Student: The target is a PUM-HD domain-containing protein from Pentapetalae, possibly just one domain, and the binder is an antibody Fv.

Target: MKLASSGGEPCIKKFLEYDIIPELFKMMQSTIAELQDSAYTTLHQMLFGNGGVLILQRILQMGIIERLAHSIDSSKSMKTREVNVHCVLDIVELGNKACLERMFSLQLVEKLVSIEKASGGSGETLVGLLKGMDRCKNLSTAERRVMKQQVVRKVRATLKGYKFEAQILAAVDACVSEGSKGASSSASGRRRK

Starting design: VH: EVQLQQSGPELVRPGASMKISCKASGYDFTDHYLNWVKQSHGKNLEWIGLIDPDFEIASYNQKFKGKATLTVDKSSSTAYMELLSLTSEDSAVYYCARGGPLFSYTDGLDYWGQGTTLTVSS VL: QAVVTQESALTTSPGETVTLTCRSSTGFVGDSNDVNWVQEKPDHLFTGLIGGNNKRVPGVPARFSGSLIGDKAALTITGAQTEDEAIYFCALIEIRLVVFGGGTKLTVL

Backbone model:
Amino acid sequence: MKLASSGGEPCIKKFLEYDIIPELFKMMQSTIAELQDSAYTTLHQMLFGNGGVLILQRILQMGIIERLAHSIDSSKSMKTREVNVHCVLDIVELGNKACLERMFSLQLVEKLVSIEKASGGSGETLVGLLKGMDRCKNLSTAERRVMKQQVVRKVRATLKGYKFEAQILAAVDACVSEGSKGASSSASGRRRK
Amino acid sequence: EVQLQQSGPELVRPGASMKISCKASGYDFTDHYLNWVKQSHGKNLEWIGLIDPDFEIASYNQKFKGKATLTVDKSSSTAYMELLSLTSEDSAVYYCARGGPLFSYTDGLDYWGQGTTLTVSS
Amino acid sequence: QAVVTQESALTTSPGETVTLTCRSSTGFVGDSNDVNWVQEKPDHLFTGLIGGNNKRVPGVPARFSGSLIGDKAALTITGAQTEDEAIYFCALIEIRLVVFGGGTKLTVL
Repeated sequence: MKLASSGGEPCIKKFLEYDIIPELFKMMQSTIAELQDSAYTTLHQMLFGNGGVLILQRILQMGIIERLAHSIDSSKSMKTREVNVHCVLDIVELGNKACLERMFSLQLVEKLVSIEKASGGSGETLVGLLKGMDRCKNLSTAERRVMKQQVVRKVRATLKGYKFEAQILAAVDACVSEGSKGASSSASGRRRK
Repeated sequence: EVQLQQSGPELVRPGASMKISCKASGYDFTDHYLNWVKQSHGKNLEWIGLIDPDFEIASYNQKFKGKATLTVDKSSSTAYMELLSLTSEDSAVYYCARGGPLFSYTDGLDYWGQGTTLTVSS
Repeated sequence: QAVVTQESALTTSPGETVTLTCRSSTGFVGDSNDVNWVQEKPDHLFTGLIGGNNKRVPGVPARFSGSLIGDKAALTITGAQTEDEAIYFCALIEIRLVVFGGGTKLTVL
């Protein structure tokens, strides 16, 4: 946490130089909640800081997406669940189409919805996911649009009967409409055609 | 109701360091990012960085790496920016500004501190 | 590095509709970024107006609206009032990077 938060990209390079990532992976598997929390917090710090792109390929090869999918709904620590959500959103912003497809195959969207329902939430993490996809520079406009629609379909299917279903669906639909804002605004001199 | 109250103006010598505080009230301090902004003479705004006050994790504008360090004290709902190795180029007004919620930070910059004037005497 | 450009100054009259624009040197505003609008009044009084391209900050008068038009962002003041005389900045928010425009001085005569 301290090294990445204070130095950004140079600190991330130092982590890679020492190859600390395998040690983080071991801590993520610990039965000691404090160590697990510290490991995921350090991962979030590395991804959130200025050098997150530099470590992304390495952590994907280690199966971090799979580990997050397992931990996000099996951890007893509410703090660990929260930081796992942050890590997922970091990877969405920094990753690419393959990252999102892997997340979809591991049912991460459905797991986020279930966590939202269990905590009595009103859709903040789901809005965050869709806005994170908007910031992902490694998606084309067409890929972003298609994948956001997939997220909304998964959200609709999983939200059935939830007390804030209509409110959350309105919020996520707004994010999809906002993300398609280019239809009238991207046509230089062509507002009608 | 939402308020960000900054520490007062500072006059410092070149080469010194100084720390600006930003005390938040009227909301849960750990639920929003906090940004820091520099306003140079002539109205220009430059973003310095932001901090997640819950996890105490900062991200910086490349220009300000090594110049600024962002920290928080959660128990007092107070954010800090330390500026190092001050020169006359650091003379400016500095602001803290509330960012968006931790999962949706694009809705940010809604409430600003009153500003802290820093003067570095040559 | 992106350069965010705004009109340096605009003049309007009370009751008129005025539109301020915000353009990026690197592409379409709103593509991979979100736009915030901020008002600066005398004595360094900064107030957020619009976040997330078009969401009014609570308490901001309904005459302020944000939108994306073509390759630009726009702040529209419908029925300008004399108290709206201020400097208006747009800020483009990307992945943990905020870039401010140079600000538009709005004069209301």

How does it sit?

Tutor: All structures and binding effects here come from computation, not experiment. Numbering is sequential along each chain, and residues without VH or VL are the target's.

The Fv lies across a mostly helical surface. CDR-H2 covers F48 and the patch around E82, while CDR-H3 reaches from H86 to R135. VL R96 forms salt bridges with D90 and E93.

Student: What about VH P101N + VH S104D + VL V29I? Only the serine reaches the target, grazing V127 and K131.

Tutor: The combination is predicted to be tolerated, without gain, so the start remains the working design. VH D104 pairs with K131, but the pose shifts, perhaps offsetting that attraction.

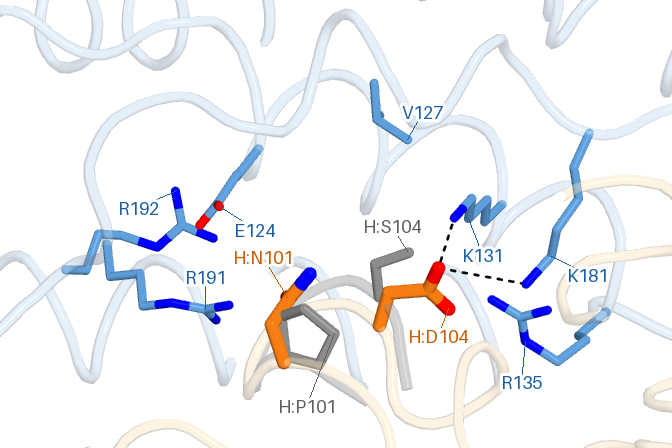
VH S104D + VH P101N near E124 and K131, with old side chains gray, new ones orange and target residues blue. Throughout, dashed lines are the polar contacts of just the one model drawn; the text follows the consensus of the predictions, so the two can differ.

Student: And VH D54N + VL F28W + VL N53G? The aspartate sits near like-charged E82, the phenylalanine has no steady contact, and the asparagine hydrogen-bonds to E178.

Tutor: This variant is expected to be a far weaker binder. Its placement is too uncertain for contacts to explain why.

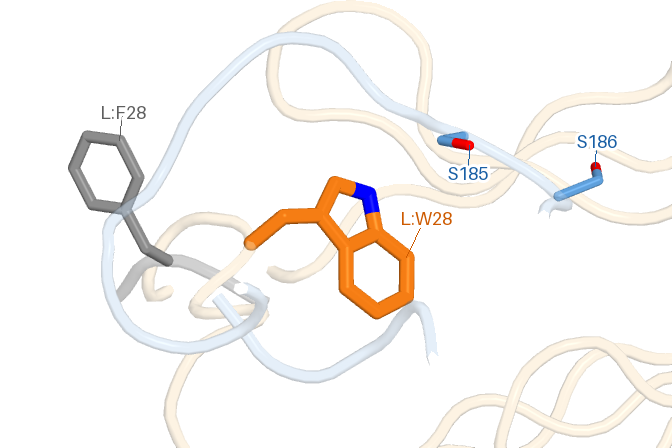
VL F28W beside S185 and S186.

Student: Take VH I57T + VH F103Y + VL S32T. The isoleucine touches H44, Q45 and F48; the phenylalanine touches V85, H86, L89 and T125; the serine hydrogen-bonds to R144.

Tutor: Together they are predicted to be advantageous, giving a new working design. VH Y103 keeps the ring's contacts and adds E124, and the VH F55 backbone gains a hydrogen bond to Q45. The fit may be closer, though no mutation is isolated.

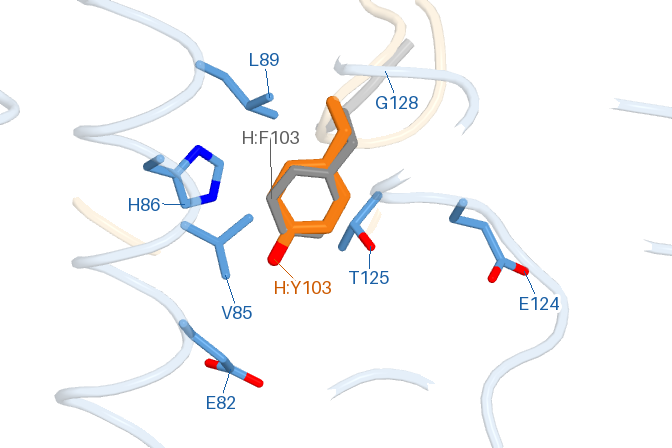
VH F103Y among V85, H86, L89, E124 and T125.

Student: What does VH L102R do, where the leucine rests against H86?

Tutor: We expect a much stronger binder, and it becomes the working design. The arginine forms a salt bridge with E82. A long, positive side chain probably suits this acidic spot, especially with negative VH D54 nearby.

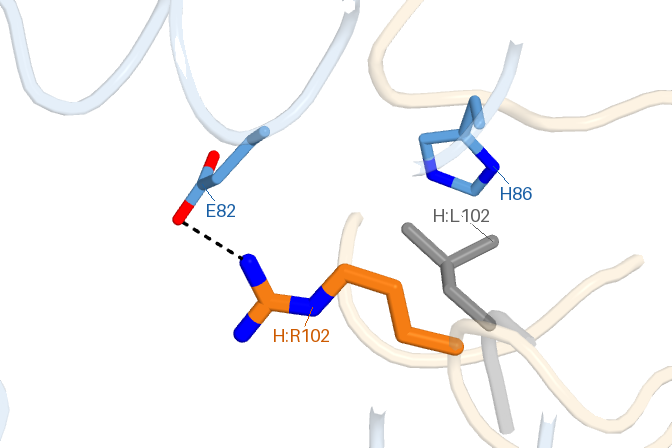
VH L102R with E82 and H86.

Student: How about VH D31S + VH S104D? The aspartate has no steady contact, and the serine brushes V127, G128 and K131.

Tutor: The pair is predicted to be advantageous and is kept. VH D104 takes over the K131 salt bridge from VH D107. It may be a better-placed partner, although its earlier variant showed no gain, so context or VH D31S could matter.

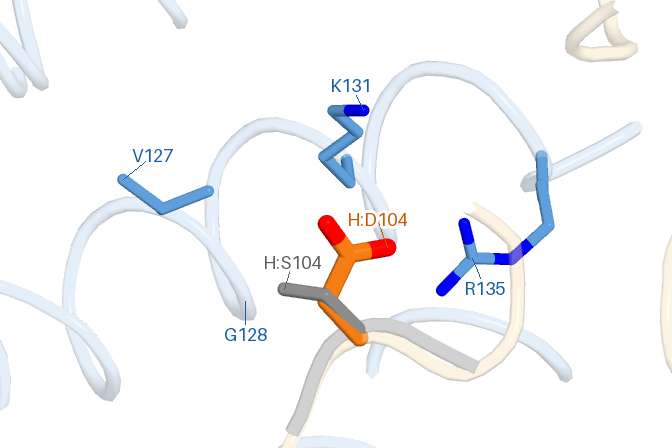
VH S104D near K131 and R135.

Student: Consider VH D52L + VH P101N. The aspartate grazes H44 and H86, while the proline holds no contact.

Tutor: A stronger binder is expected, and both join the working design. VH N101 meets E124, and VH L52 still only skims the histidines. The added contact might help, as might removing an acid from this acidic neighborhood.

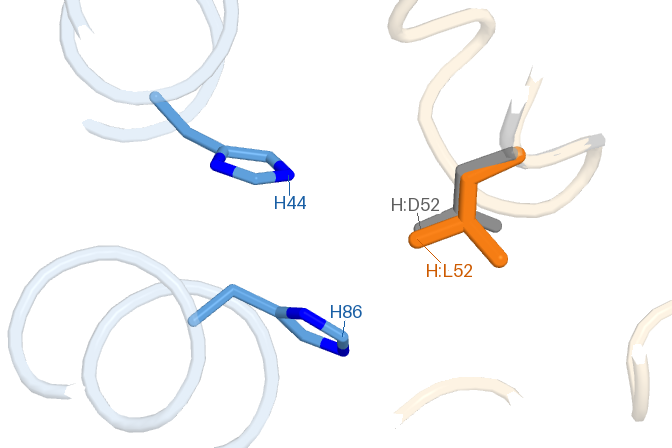
VH D52L beside H44 and H86.

Student: And VH S59Y + VH Y103T? The serine hydrogen-bonds to the F48 backbone. The tyrosine now hydrogen-bonds to E82 and lies against V85, H86, L89, E124 and T125.

Tutor: That is predicted to be severely damaging. VH T103 retains only L89 and E124, and VH Y59 spreads over F48, G49 and N50 without the hydrogen bond. Losing the ring at VH 103 probably leaves a gap, but either mutation could contribute.

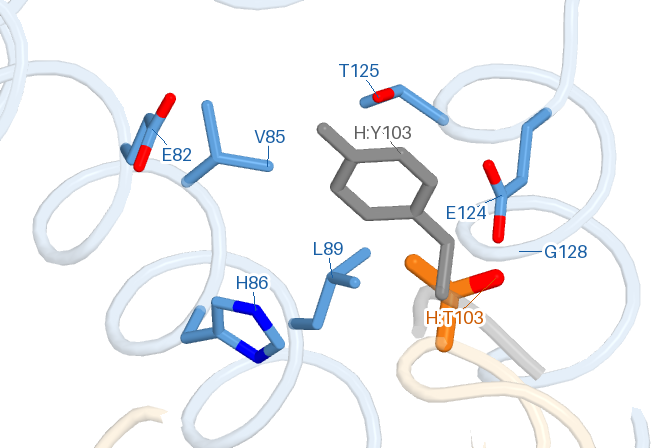
VH Y103T among E82, V85, H86 and L89.

Student: What of VH L52D + VH N101Q + VH D104G? The leucine skims H44 and H86, the asparagine touches E124, and the aspartate now bridges K131 and R135.

Tutor: Expect a far weaker binder. Neither the glutamine nor the glycine holds a contact. Losing both salt bridges is a plausible cause, though the restored acid may also hurt.

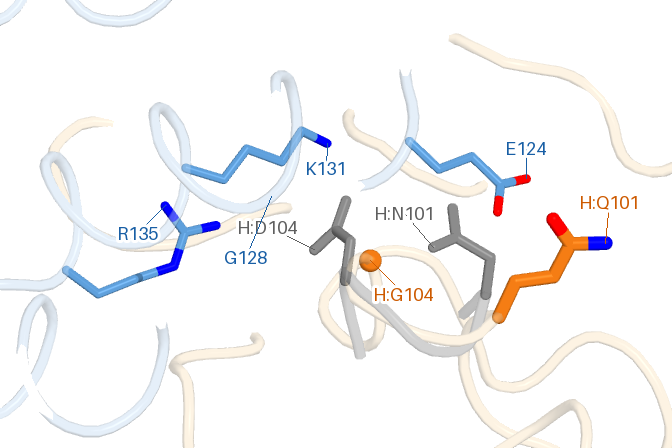
VH D104G + VH N101Q near E124, K131 and R135.

Student: Then VH L52V + VH Y105G? Besides that leucine, this replaces a tyrosine touching F48 and hydrogen-bonding to E93 and R135.

Tutor: The prediction is that it is damaging. VH V52 reaches F48, but the glycine loses all the tyrosine's contacts and may loosen the loop.

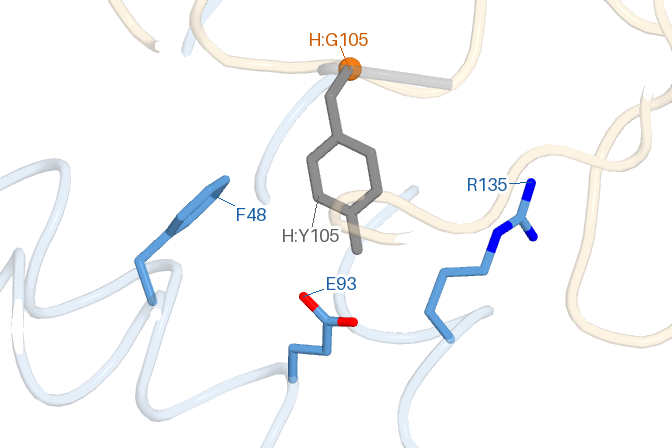
VH Y105G with F48, E93 and R135.

Student: What about VL F28L + VL V29A? The phenylalanine just reaches R190, and the valine has no steady partner.

Tutor: Both together are predicted to be tolerated, leaving the working design unchanged. Neither new residue holds a contact, suggesting these side chains are peripheral.

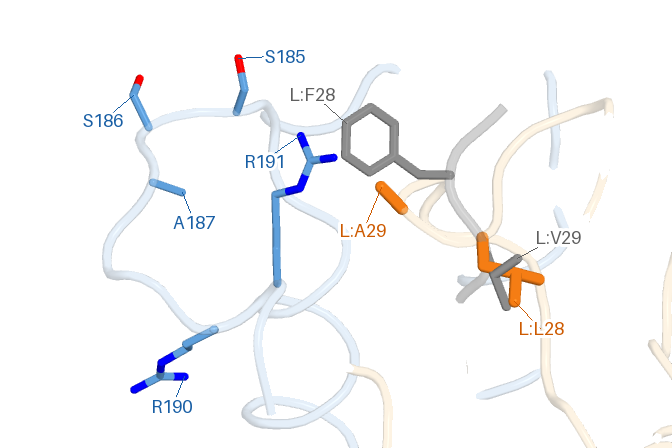
VL F28L + VL V29A near S186 and R190.

Student: And VH L52S + VH Y103A + VL G30Y? The leucine skims the histidines, the tyrosine spans E82 to T125, and the glycine now has no contact.

Tutor: This should be a much weaker binder, by prediction. VH A103 touches only T125, the other two hold nothing, and the pose shifts. Again the missing ring is a likely contributor.

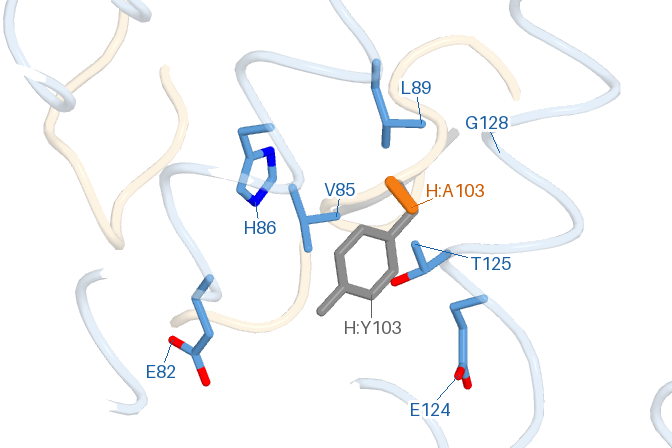
VH Y103A among H86, L89 and T125.

Student: How does VH Y103F + VL D31E fare? It alters that same tyrosine and an aspartate grazing D134.

Tutor: It is predicted to be tolerated, with no advantage, and is not kept. VH F103 touches the same residues without the E82 hydrogen bond, while VL E31 hydrogen-bonds to T141. The ring seems to matter more than its hydroxyl.

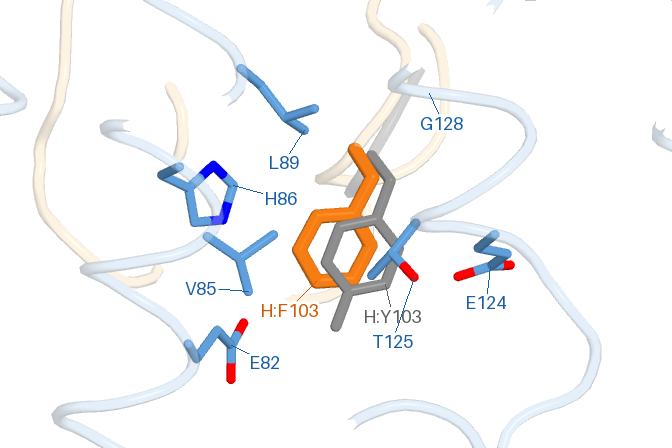
VH Y103F among E82, V85, H86 and L89.

Student: Take VH L50Y + VH A58N + VH R102K. The leucine touches F48, the alanine brushes F48 and G49, and the arginine now rests against H86.

Tutor: Here a weaker binder is expected. VH K102 touches H86 and pairs with E82, but VH S59 loses its bond to the F48 backbone. Bulky VH Y50 may crowd F48, or lysine may fit less well; the contacts cannot decide.

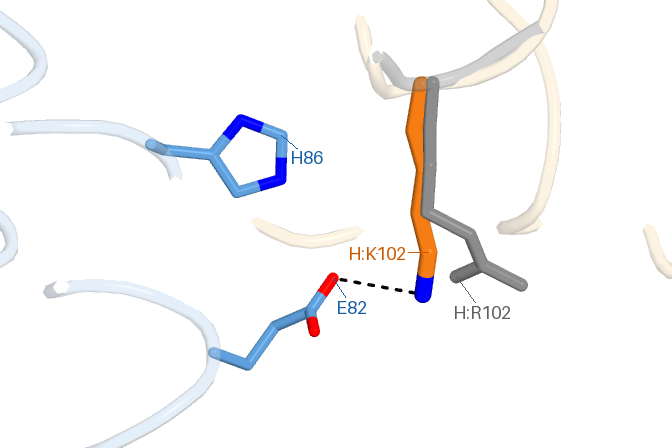
VH R102K with E82 and H86.

Student: What about VH D54H + VH Y105R? The aspartate neighbors E82, and the tyrosine contacts F48, E93 and R135.

Tutor: The pair is predicted to be damaging. Yet VH H54 hydrogen-bonds to E82, and VH R105 bridges D90 and E93. Those gains may not repay the lost ring and R135 contact, particularly with VL R96 already serving both acids.

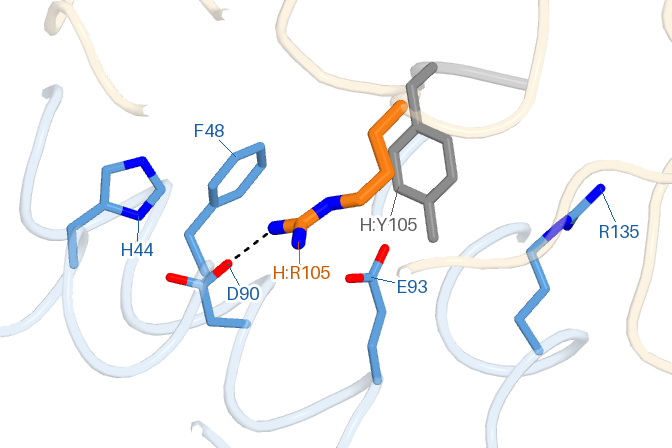
VH Y105R near F48, D90, E93 and R135.

Student: And VH L50Q alone, at the leucine against F48?

Tutor: No real change in binding is expected, so the leucine stays. Glutamine also touches F48, suggesting that a polar side chain of similar size suffices.

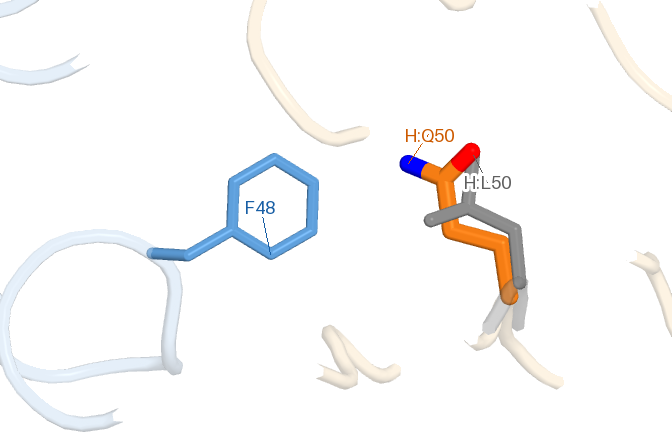
VH L50Q beside F48.

Student: What of VH Y33F + VL D31G? The tyrosine touches F48, and the aspartate grazes D134.

Tutor: They are predicted to be tolerated but add nothing, and are set aside. VH F33 keeps the F48 contact and VL G31 has none, so the hydroxyl and the acid look dispensable.

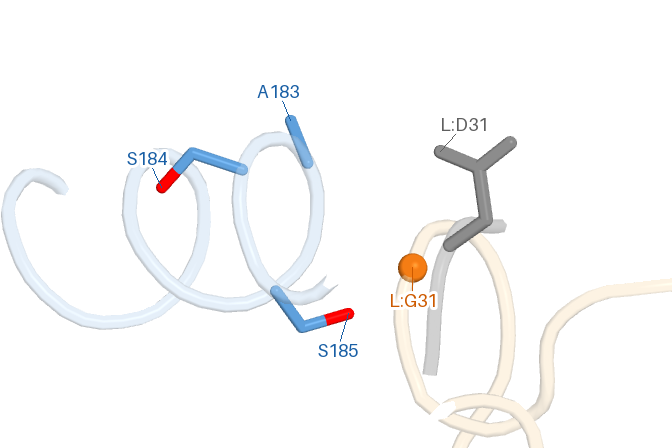
VL D31G near A183, S184 and S185.

Student: Which design is best overall?

Tutor: The working design, carrying VH D31S + VH D52L + VH I57T + VH P101N + VH L102R + VH F103Y + VH S104D + VL S32T. It has a confidently modelled interface and is expected to be a far stronger binder than the start.

Final design: VH: EVQLQQSGPELVRPGASMKISCKASGYDFTSHYLNWVKQSHGKNLEWIGLILPDFETASYNQKFKGKATLTVDKSSSTAYMELLSLTSEDSAVYYCARGGNRYDYTDGLDYWGQGTTLTVSS VL: QAVVTQESALTTSPGETVTLTCRSSTGFVGDTNDVNWVQEKPDHLFTGLIGGNNKRVPGVPARFSGSLIGDKAALTITGAQTEDEAIYFCALIEIRLVVFGGGTKLTVL

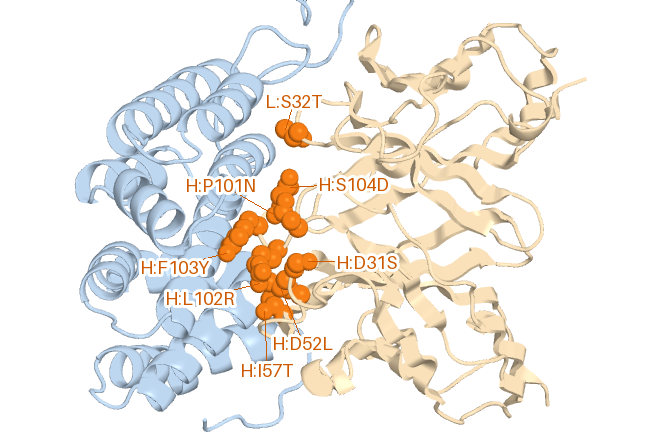
The final complex, with the target pale blue, the binder pale orange and side chains that differ from the start as orange spheres.

Student: So what does this target want?

Tutor: The predictions favor a CDR-H3 matched to its mixed surface. That means arginine at VH 102 near E82 and H86, an aromatic ring at VH 103 against V85 and L89, aspartate at VH 104 for K131 and R135, and tyrosine at VH 105 between F48, E93 and R135. Only the arginine's benefit is isolated, and its E82 salt bridge does not persist in the final model.

VH F55 and VL R96 also make extensive contacts, though neither is varied, and VH 33, 50, 57 and 59 surround F48. The CDR-L1 edge accepts several smaller side chains. The predictions argue against shrinking VH 103 to 105, or trading the VH 105 ring for a positive charge.